Designing a minibinder against a bacterial response regulatory domain

The target is a bacterial protein containing a response regulatory domain, and the sequence used may cover only that domain.

Target sequence: MAAERIFIVEDDVDMVEALRLPLEAHGYRVFQAGSAREALGRIGEVNPDLIILDVMMESDTAGFQMAYQLRNPASDAPYAPYSRVPIMMLTAIGSVKRMKFSPETDGEFLPVDAYLEKPIRPEMLLERVAALLKKGERA

The site comprises one face of a helix, neighboring strands and the loops around them. A 68-residue minibinder meets it with helices 1 and 3.

Starting binder sequence: QSSREVLHDYLKRMLALIDSGNPTEESLRELRDEFLREARENGVNPKIVRAYLDFGEFMVEVFELRNQ

Modelled complex:
């Protein structure tokens, strides 16, 4: 049984390690890219089962642009094979109401699948990753 | 235009507006109203429409924090 492949897109090396350590200790294979451009260029090589994507990278909209490009519904879109890979966004914006509903839907695409607030708590990270990987198997 | 295309187009327009550097309240409202009309016309699940509106609001909040 192959370890699930987690792709971290984050330019802060300390944040990458904060995510990598608990994920690797739990048996996941972890890959990382320091930018959305690098991530998209390597996504075929990585072939991820889940993407963890920081919205607060150095680029203004790079994280949102990556999610947008991955979710392109066109059959000839450059990243069409990855359009159902679960995306969890990292945010420090805890005061924003992240508890607004993410509706459960049959066959509908969400813009992203989950959010994780900084600072990272390993137990919450692992619980959320496991839930998303289970959801992704139904794709 | 399919339901997925309506949803994806909303994200495209939001990103373009934010990338312009001047997402005014008026421009955001106009885009939101247009999205809601198109979503209704295409029978998009209201819960999914809400999820996209929440995501759009999140994009604006991130932009505002970066550009205070």
């Amino acid at each position: 049984m192959a370890a699930e492949r987690i792709f971290i897109v984050e330019d802060d090396v300390d944040m990458v390690e904060a995510l990598r350590l608990p994920l690797e200790a739990h048996g996941y294979r972890v890959f990382q890219a320091g930018s959305a451009r690098e991530a998209l260029g390597r996504i075929g090589e990585v072939n991820p089962d889940l993407i963890i994507l920081d919205v607060m990278m150095e680029s203004d909209t790079a994280g949102f642009q990556m999610a947008y490009q991955l979710r392109n519904p066109a059959s000839d879109a450059p990243y069409a094979p990855y359009s159902r890979v679960p995306i969890m966004m990292l945010t420090a914006i805890g005061s924003v109401k992240r508890m607004k509903f993410s509706p459960e839907t049959d066959g509908e695409f969400l813009p992203v699948d989950a959010y994780l607030e900084k600072p990272i708590r390993p137990e919450m990270l692992l619980e959320r990753v496991a839930a998303l990987l289970k959801k992704g198997e139904r794709a | 235009q399919s339901s997925r295309e309506v949803l994806h187009d909303y994200l495209k327009r939001m990103l373009a507006l934010i990338d312009s550097g001047n997402p005014t309240e008026e421009s955001l409202r106009e885009l939101r109203d247009e999205f809601l009309r198109e979503a209704r016309e295409n029978g998009v699940n209201p819960k999914i429409v809400r999820a996209y509106l929440d995501f759009g609001e999140f994009m604006v909040e991130v932009f505002e924090l970066r550009n205070q």

Helix 1 lies along target Thr61, Gln65 and Tyr68, while helix 3 covers a nonpolar patch that includes target Phe64, Met89, Pro111 and Val112. All structures here are computed, so every effect on binding is a prediction rather than a measurement. Each trial edits the template, meaning the best design so far, and edits carry forward only where stated.

1. F55N is predicted to weaken binding greatly. In helix 3, binder Phe55 rests against target Phe64, Met89, Pro111 and Val112. Asparagine keeps only Pro111 of these and hydrogen-bonds to target Tyr68 and Tyr115. The new bonds apparently cannot repay the loss of a large nonpolar surface.

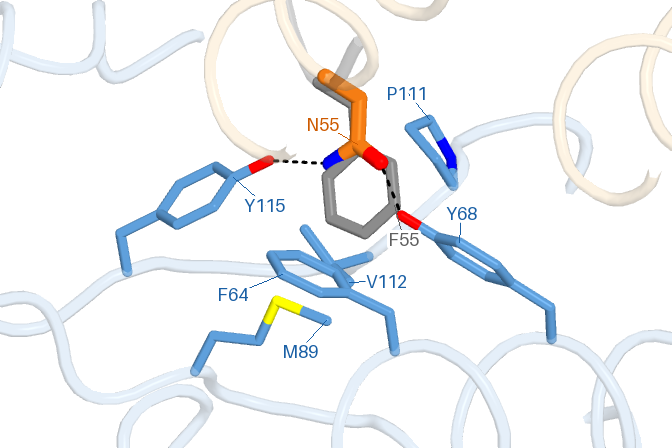
F55N beside target Phe64, Tyr68, Pro111 and Tyr115, with the old side chain gray, the new one orange and target residues blue. Dashes in these pictures mark polar contacts in a single prediction; a bond that most other predictions lack is treated as absent in the text.

2. With Y52N and E57Y, predicted affinity decreases sharply. Binder Tyr52 hydrogen-bonds to the backbone of target Phe109 and lies against Leu110 and Pro111, whereas asparagine only grazes that loop. Binder position 57 has no lasting contact before or after. Losing the tyrosine's reach is the likelier cause, though neither edit is tested alone.

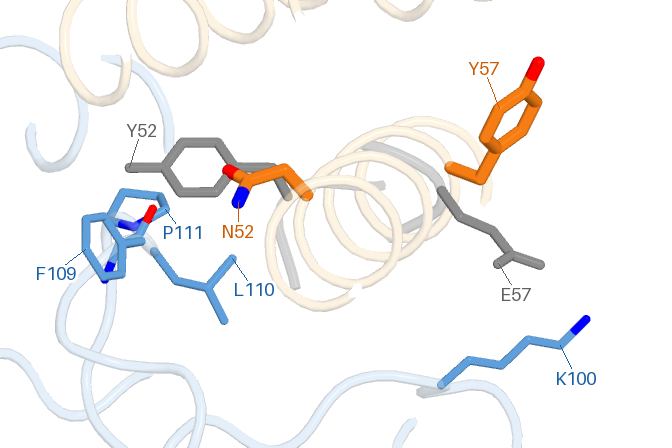
Y52N and E57Y with target Lys100, Phe109, Leu110 and Pro111.

3. L15V with N45Q is predicted to weaken binding. Binder Leu15, in helix 1, touches target Thr61, Phe64, Gln65 and Tyr68, and the shorter valine misses Phe64. Binder loop position 45 stays off the target either way, which points tentatively to the valine.

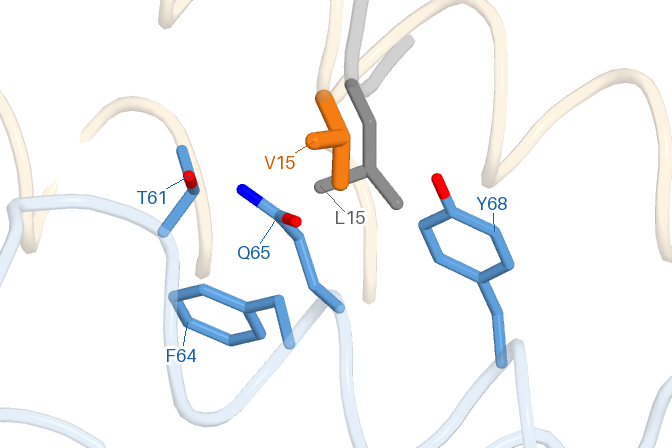
L15V with target Thr61, Phe64, Gln65 and Tyr68.

4. L11V decreases predicted affinity. Both side chains touch target Tyr68, but nearby contacts shift: binder Arg4 loses target Pro73, and binder His8 loses target Arg71. Valine is shorter and less suited to helices than leucine, so it may seat helix 1 less well.

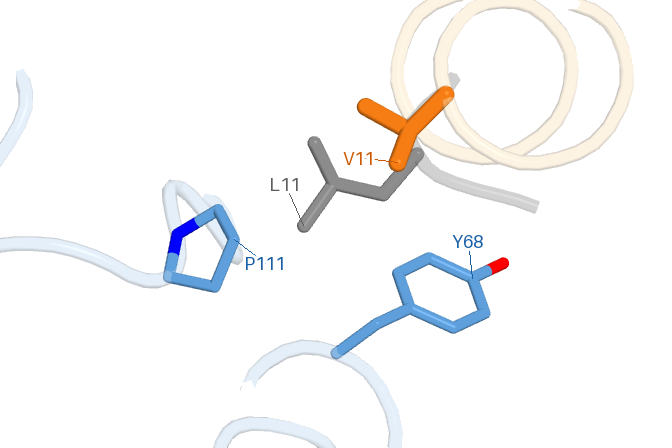
L11V with target Tyr68 and Pro111.

5. F58L is predicted to strengthen binding. Binder Phe58, in helix 3, contacts target Val55, Phe64, Thr91 and Tyr115. Leucine keeps Phe64 and Tyr115 and adds Ile93, while binder Glu61 gains target Ile93 and binder Val62 gains target Val55. A smaller nonpolar side chain may let the helix settle more snugly. This design becomes the template.

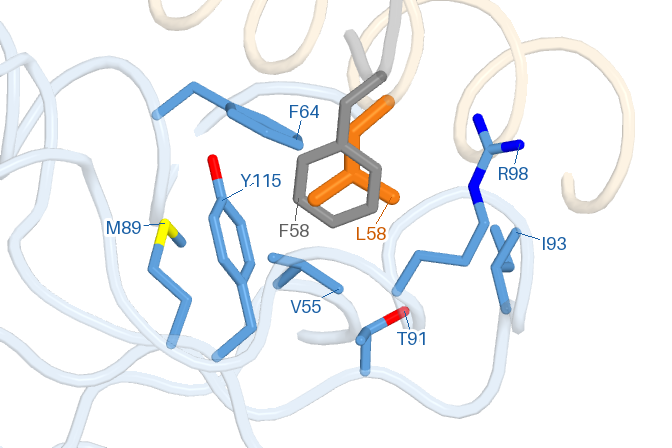
F58L with target Val55, Phe64, Thr91, Ile93 and Tyr115.

6. A51S and F55N together bring a large decrease in predicted affinity. In the template, binder Ala51 touches target Pro103 and binder Phe55 covers the nonpolar patch. The variant cannot be placed reliably, so its contacts are unknown. Trial 1 suggests that F55N could account for the loss.

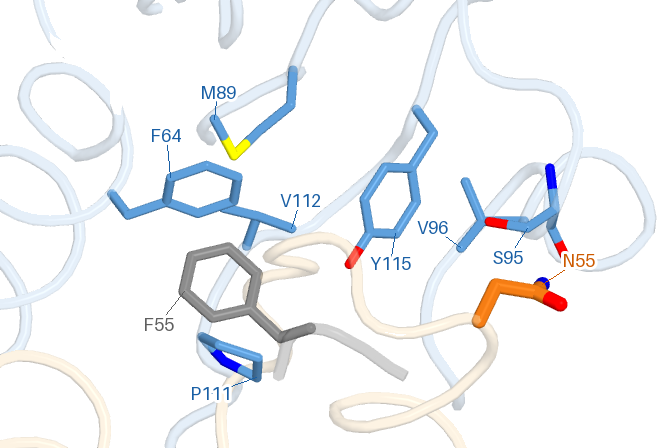
F55N laid onto the earlier design's pose, near target Phe64, Met89, Pro111 and Val112.

7. Y52I with V62M is predicted to weaken binding severely, and no dependable binding arrangement emerges. Isoleucine cannot supply the side-chain hydrogen bond from binder Tyr52 to target Phe109. Methionine might crowd the space that binder Val62 occupies among target Val55, Met56, Phe64 and Ile93. Either edit could be responsible.

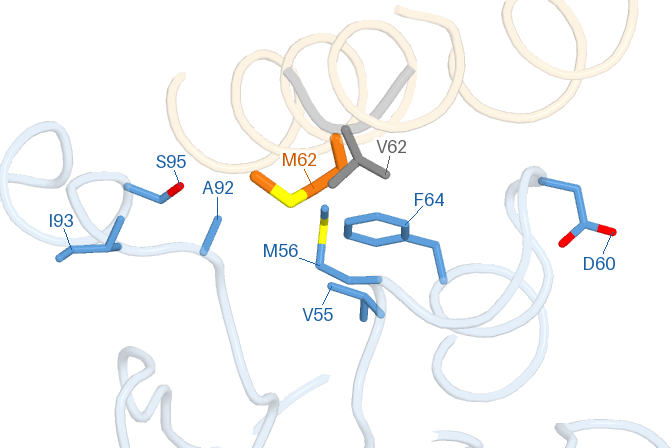
V62M with target Val55, Met56, Phe64 and Ile93.

8. R66H leaves predicted affinity about the same. Near the end of helix 3, binder Arg66 forms a salt bridge with target Asp60 and hydrogen-bonds to the backbone of Met57 and Glu58. Histidine gives these up but still touches target Met56 and hydrogen-bonds to Asp60. The salt bridge appears dispensable.

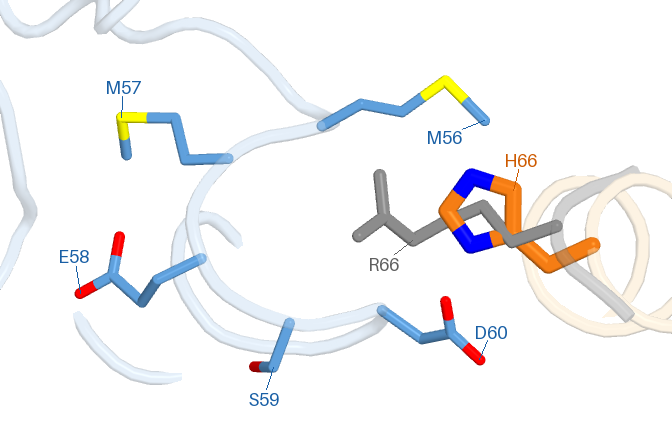
R66H beside the target loop from Met56 to Asp60.

9. With I18V and F55M, predicted affinity is essentially unchanged. Binder position 18 keeps its contact with target Thr61. Binder Met55 loses target Met89 but retains Phe64, Pro111 and Val112. This suggests that nonpolar bulk matters more here than an aromatic ring.

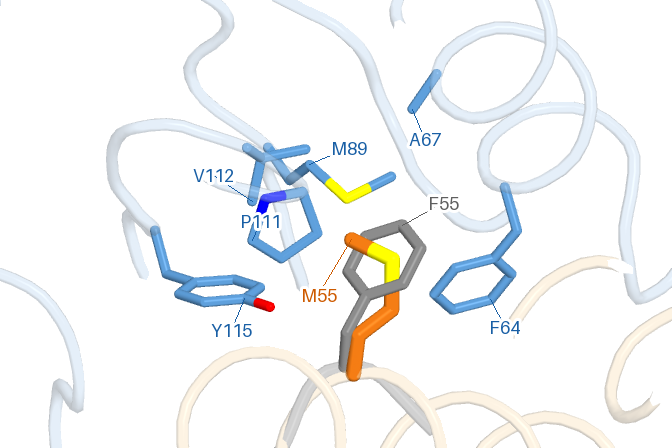
F55M with target Phe64, Met89, Pro111 and Val112.

10. I18Y with M59Y decreases predicted affinity steeply. Binder Ile18 touches target Thr61, but Tyr18 finds no steady partner. Binder Tyr59 keeps methionine's contact with target Phe64 and adds Thr61. Meanwhile, binder Leu15 loses both of those target residues, and binder Asp19 loses its hydrogen bond to Thr61. One or both bulky rings may displace helix 1.

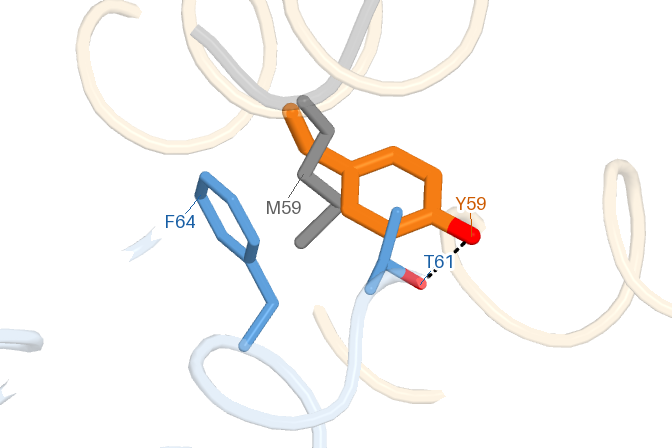
M59Y with target Thr61 and Phe64.

11. K12L and L58R are predicted to weaken binding greatly, and the binder sits differently on the target. Binder Leu12 keeps lysine's contact with target Tyr68 and adds Gln65 and Gln69. Binder Arg58 leaves target Phe64, Ile93 and Tyr115 for Phe101, the Lys100 backbone and a salt bridge with Asp106. Burying charge is costly, so arginine plausibly drives the rearrangement, though its effect is not isolated.

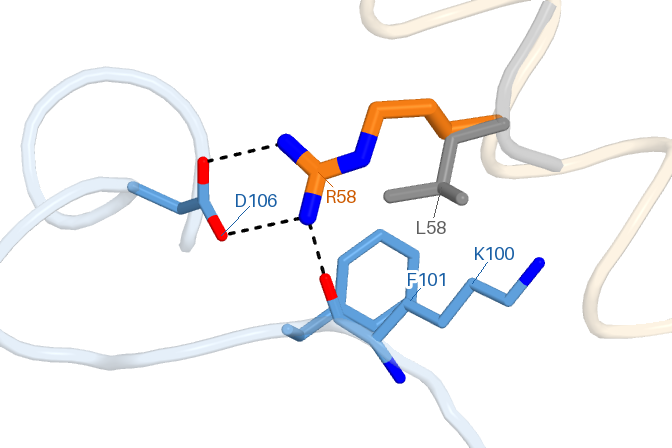
L58R with the old binder laid onto the new pose, near target Lys100, Phe101 and Asp106.

12. R4E with I48L makes little difference to predicted affinity. Binder Glu4 lacks arginine's hydrogen bond to the backbone of target Pro73 but still touches Pro73 and Phe109. Binder Leu48 keeps target Thr105 and Glu108 while losing Leu110. Both positions seem tolerant, perhaps because most of their packing survives.

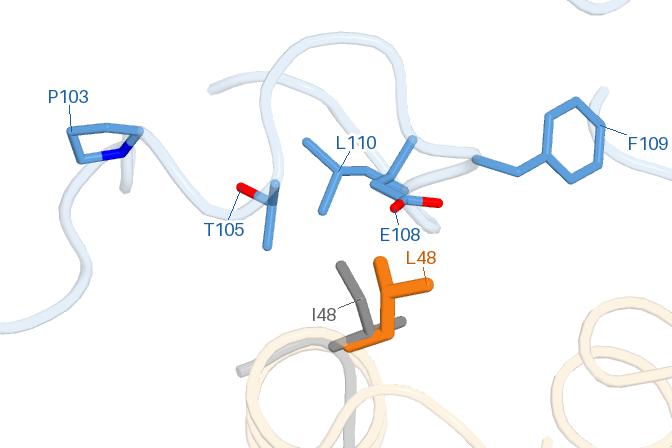
I48L with target Thr105, Glu108 and Leu110.

13. After F55E and N67D, predicted affinity decreases drastically, and the binder's placement is uncertain. Glutamate would bring charge to the nonpolar patch that binder Phe55 covers. Binder Asn67 hydrogen-bonds to target Asp60, which an aspartate could repel. Both mismatches may contribute.

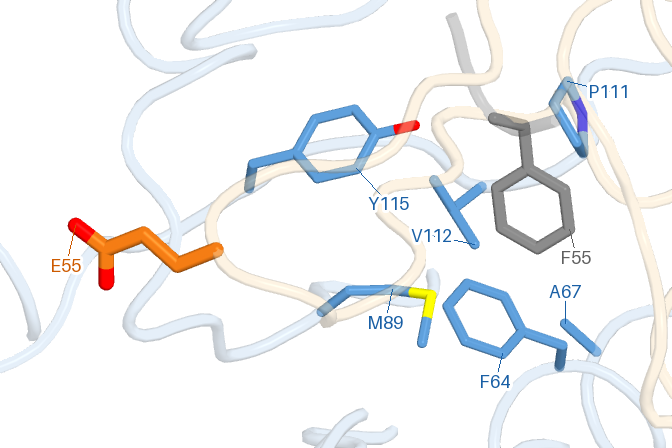
F55E laid onto the earlier design's pose, near target Phe64, Met89, Pro111 and Val112.

14. H8Y is predicted to weaken binding. Binder His8 touches target Tyr68, Asn72 and Pro73. Tyrosine keeps these, adding Arg71 and a hydrogen bond to the Tyr68 backbone, so the local contacts do not explain the result. The cost may lie in helix 3, where binder Ala51 loses target Pro103 and binder Val62 loses target Ile93.

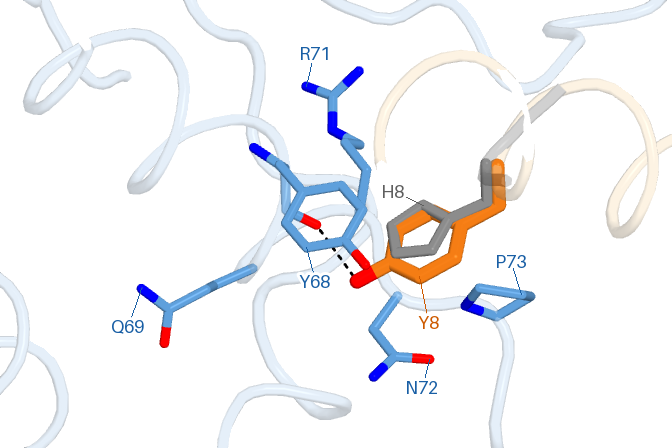
H8Y with target Tyr68, Arg71, Asn72 and Pro73.

15. With I48L and R66D, predicted affinity holds roughly steady. Binder Leu48 keeps target Glu108 and Leu110 but loses Thr105. Binder Asp66 gives up arginine's hydrogen bonds and salt bridge and puts a like charge beside target Asp60. The contacts do not explain this tolerance, although water may screen the charges.

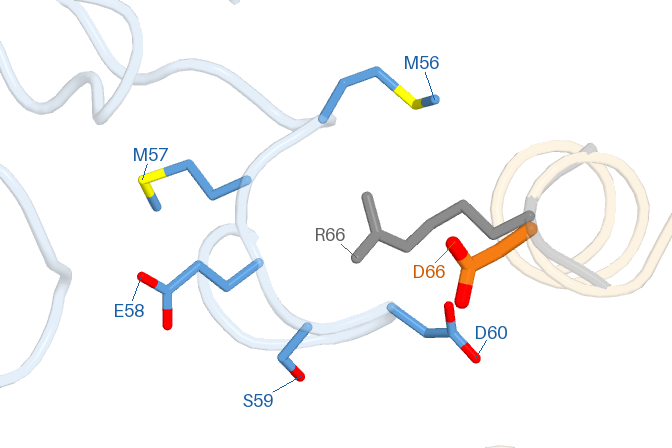
R66D beside the target loop from Met56 to Asp60.

16. M59L with E61N is predicted to weaken binding substantially. In the template, binder Met59 touches target Phe64, and binder Glu61 touches target Ile93 and hydrogen-bonds to Ser95. The variant yields no trustworthy complex for comparison. Branched leucine may fit less well than flexible methionine, or asparagine may be too short or unsettle the helix.

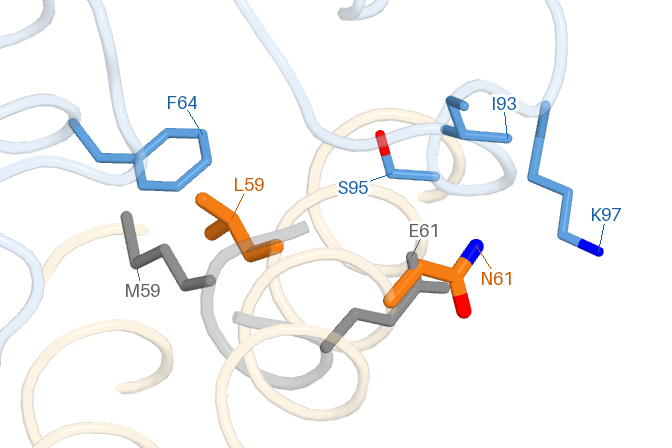
E61N and M59L with target Phe64, Ile93 and Ser95.

17. With R4N and K47R, predicted affinity increases. Binder Asn4 still touches target Pro73, but the hydrogen bond moves from that residue's backbone to that of Phe109. Binder Arg47 touches target Pro103, as lysine does. Binder Tyr52 gains packing against target Phe109, while binder Leu58 loses target Ile93. A better fit to the Phe109 loop may explain the gain, though neither edit can be credited alone. Both join F58L in the template.

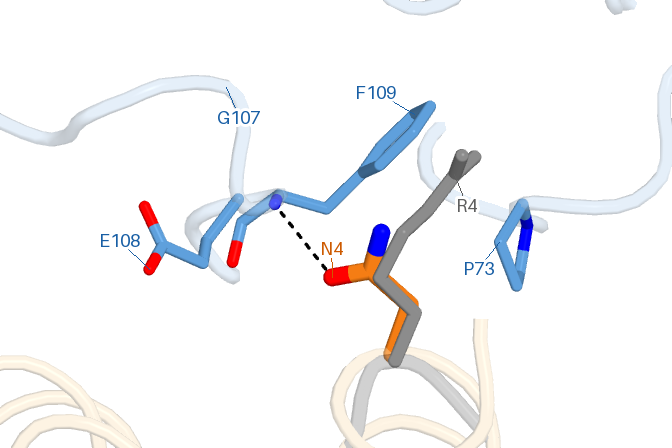
R4N with target Pro73 and Phe109.

18. E61A has no appreciable effect on predicted affinity. In this template, binder Glu61 only brushes target Ile93 and Ser95, and alanine rests against Ile93. The acidic group therefore seems to add little.

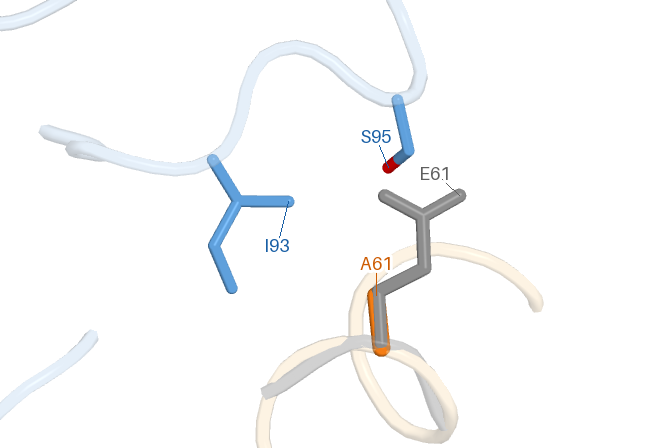
E61A with target Ile93 and Ser95.

19. R50L decreases predicted affinity. Neither side chain at this helix 3 position contacts the target consistently, so the interface offers no explanation. An effect on the binder's own stability or charge is possible.

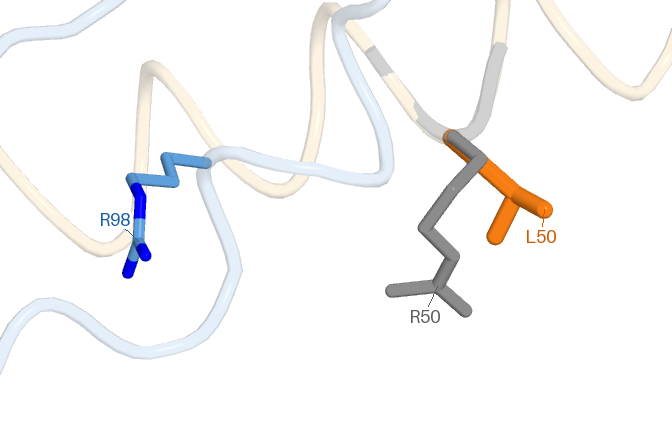
R50L with target Arg98.

The best design is the template from trial 17, carrying R4N, K47R and F58L. Its predicted affinity is far higher than that of the starting binder, and its interface is modeled with confidence.

Final binder sequence: QSSNEVLHDYLKRMLALIDSGNPTEESLRELRDEFLREARENGVNPRIVRAYLDFGELMVEVFELRNQ

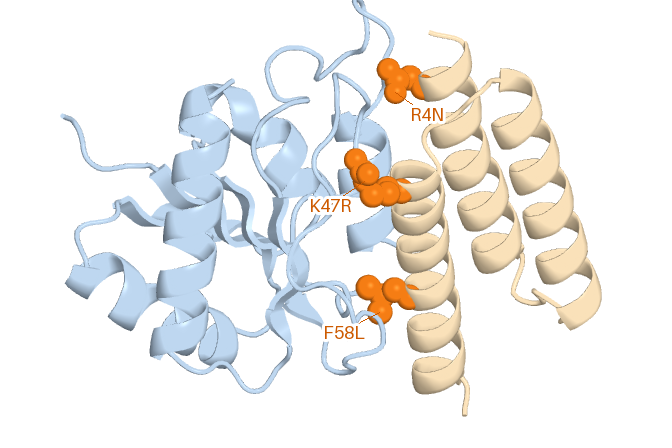
The final complex, with the target pale blue, the binder pale orange and the side chains changed by R4N, K47R and F58L as orange spheres.

The predictions favor a nonpolar face on helix 3 around target Phe64. Binder position 55 needs a large hydrophobic side chain, either phenylalanine or apparently methionine, and position 58 does better with leucine than with phenylalanine. Binder Tyr52, Met59 and Val62 are worth keeping, though the evidence comes from paired edits.

On helix 1, the predictions favor leucine at positions 11 and 15 and histidine at 8, all against target Tyr68, with a modest aliphatic residue at 18. Binder Asn4 and Arg47 are favored as a pair at the target loops, and binder Arg50 is preferred to leucine despite having no steady contact. Binder positions 48 and 66 accept the edits tried, and 61 accepts alanine.

The predictions argue against polar or charged side chains at binder position 55 and, less certainly, against charge at 58 or tyrosines at 18 and 59 together. On this target, added hydrogen bonds and salt bridges do not appear to make up for lost hydrophobic packing.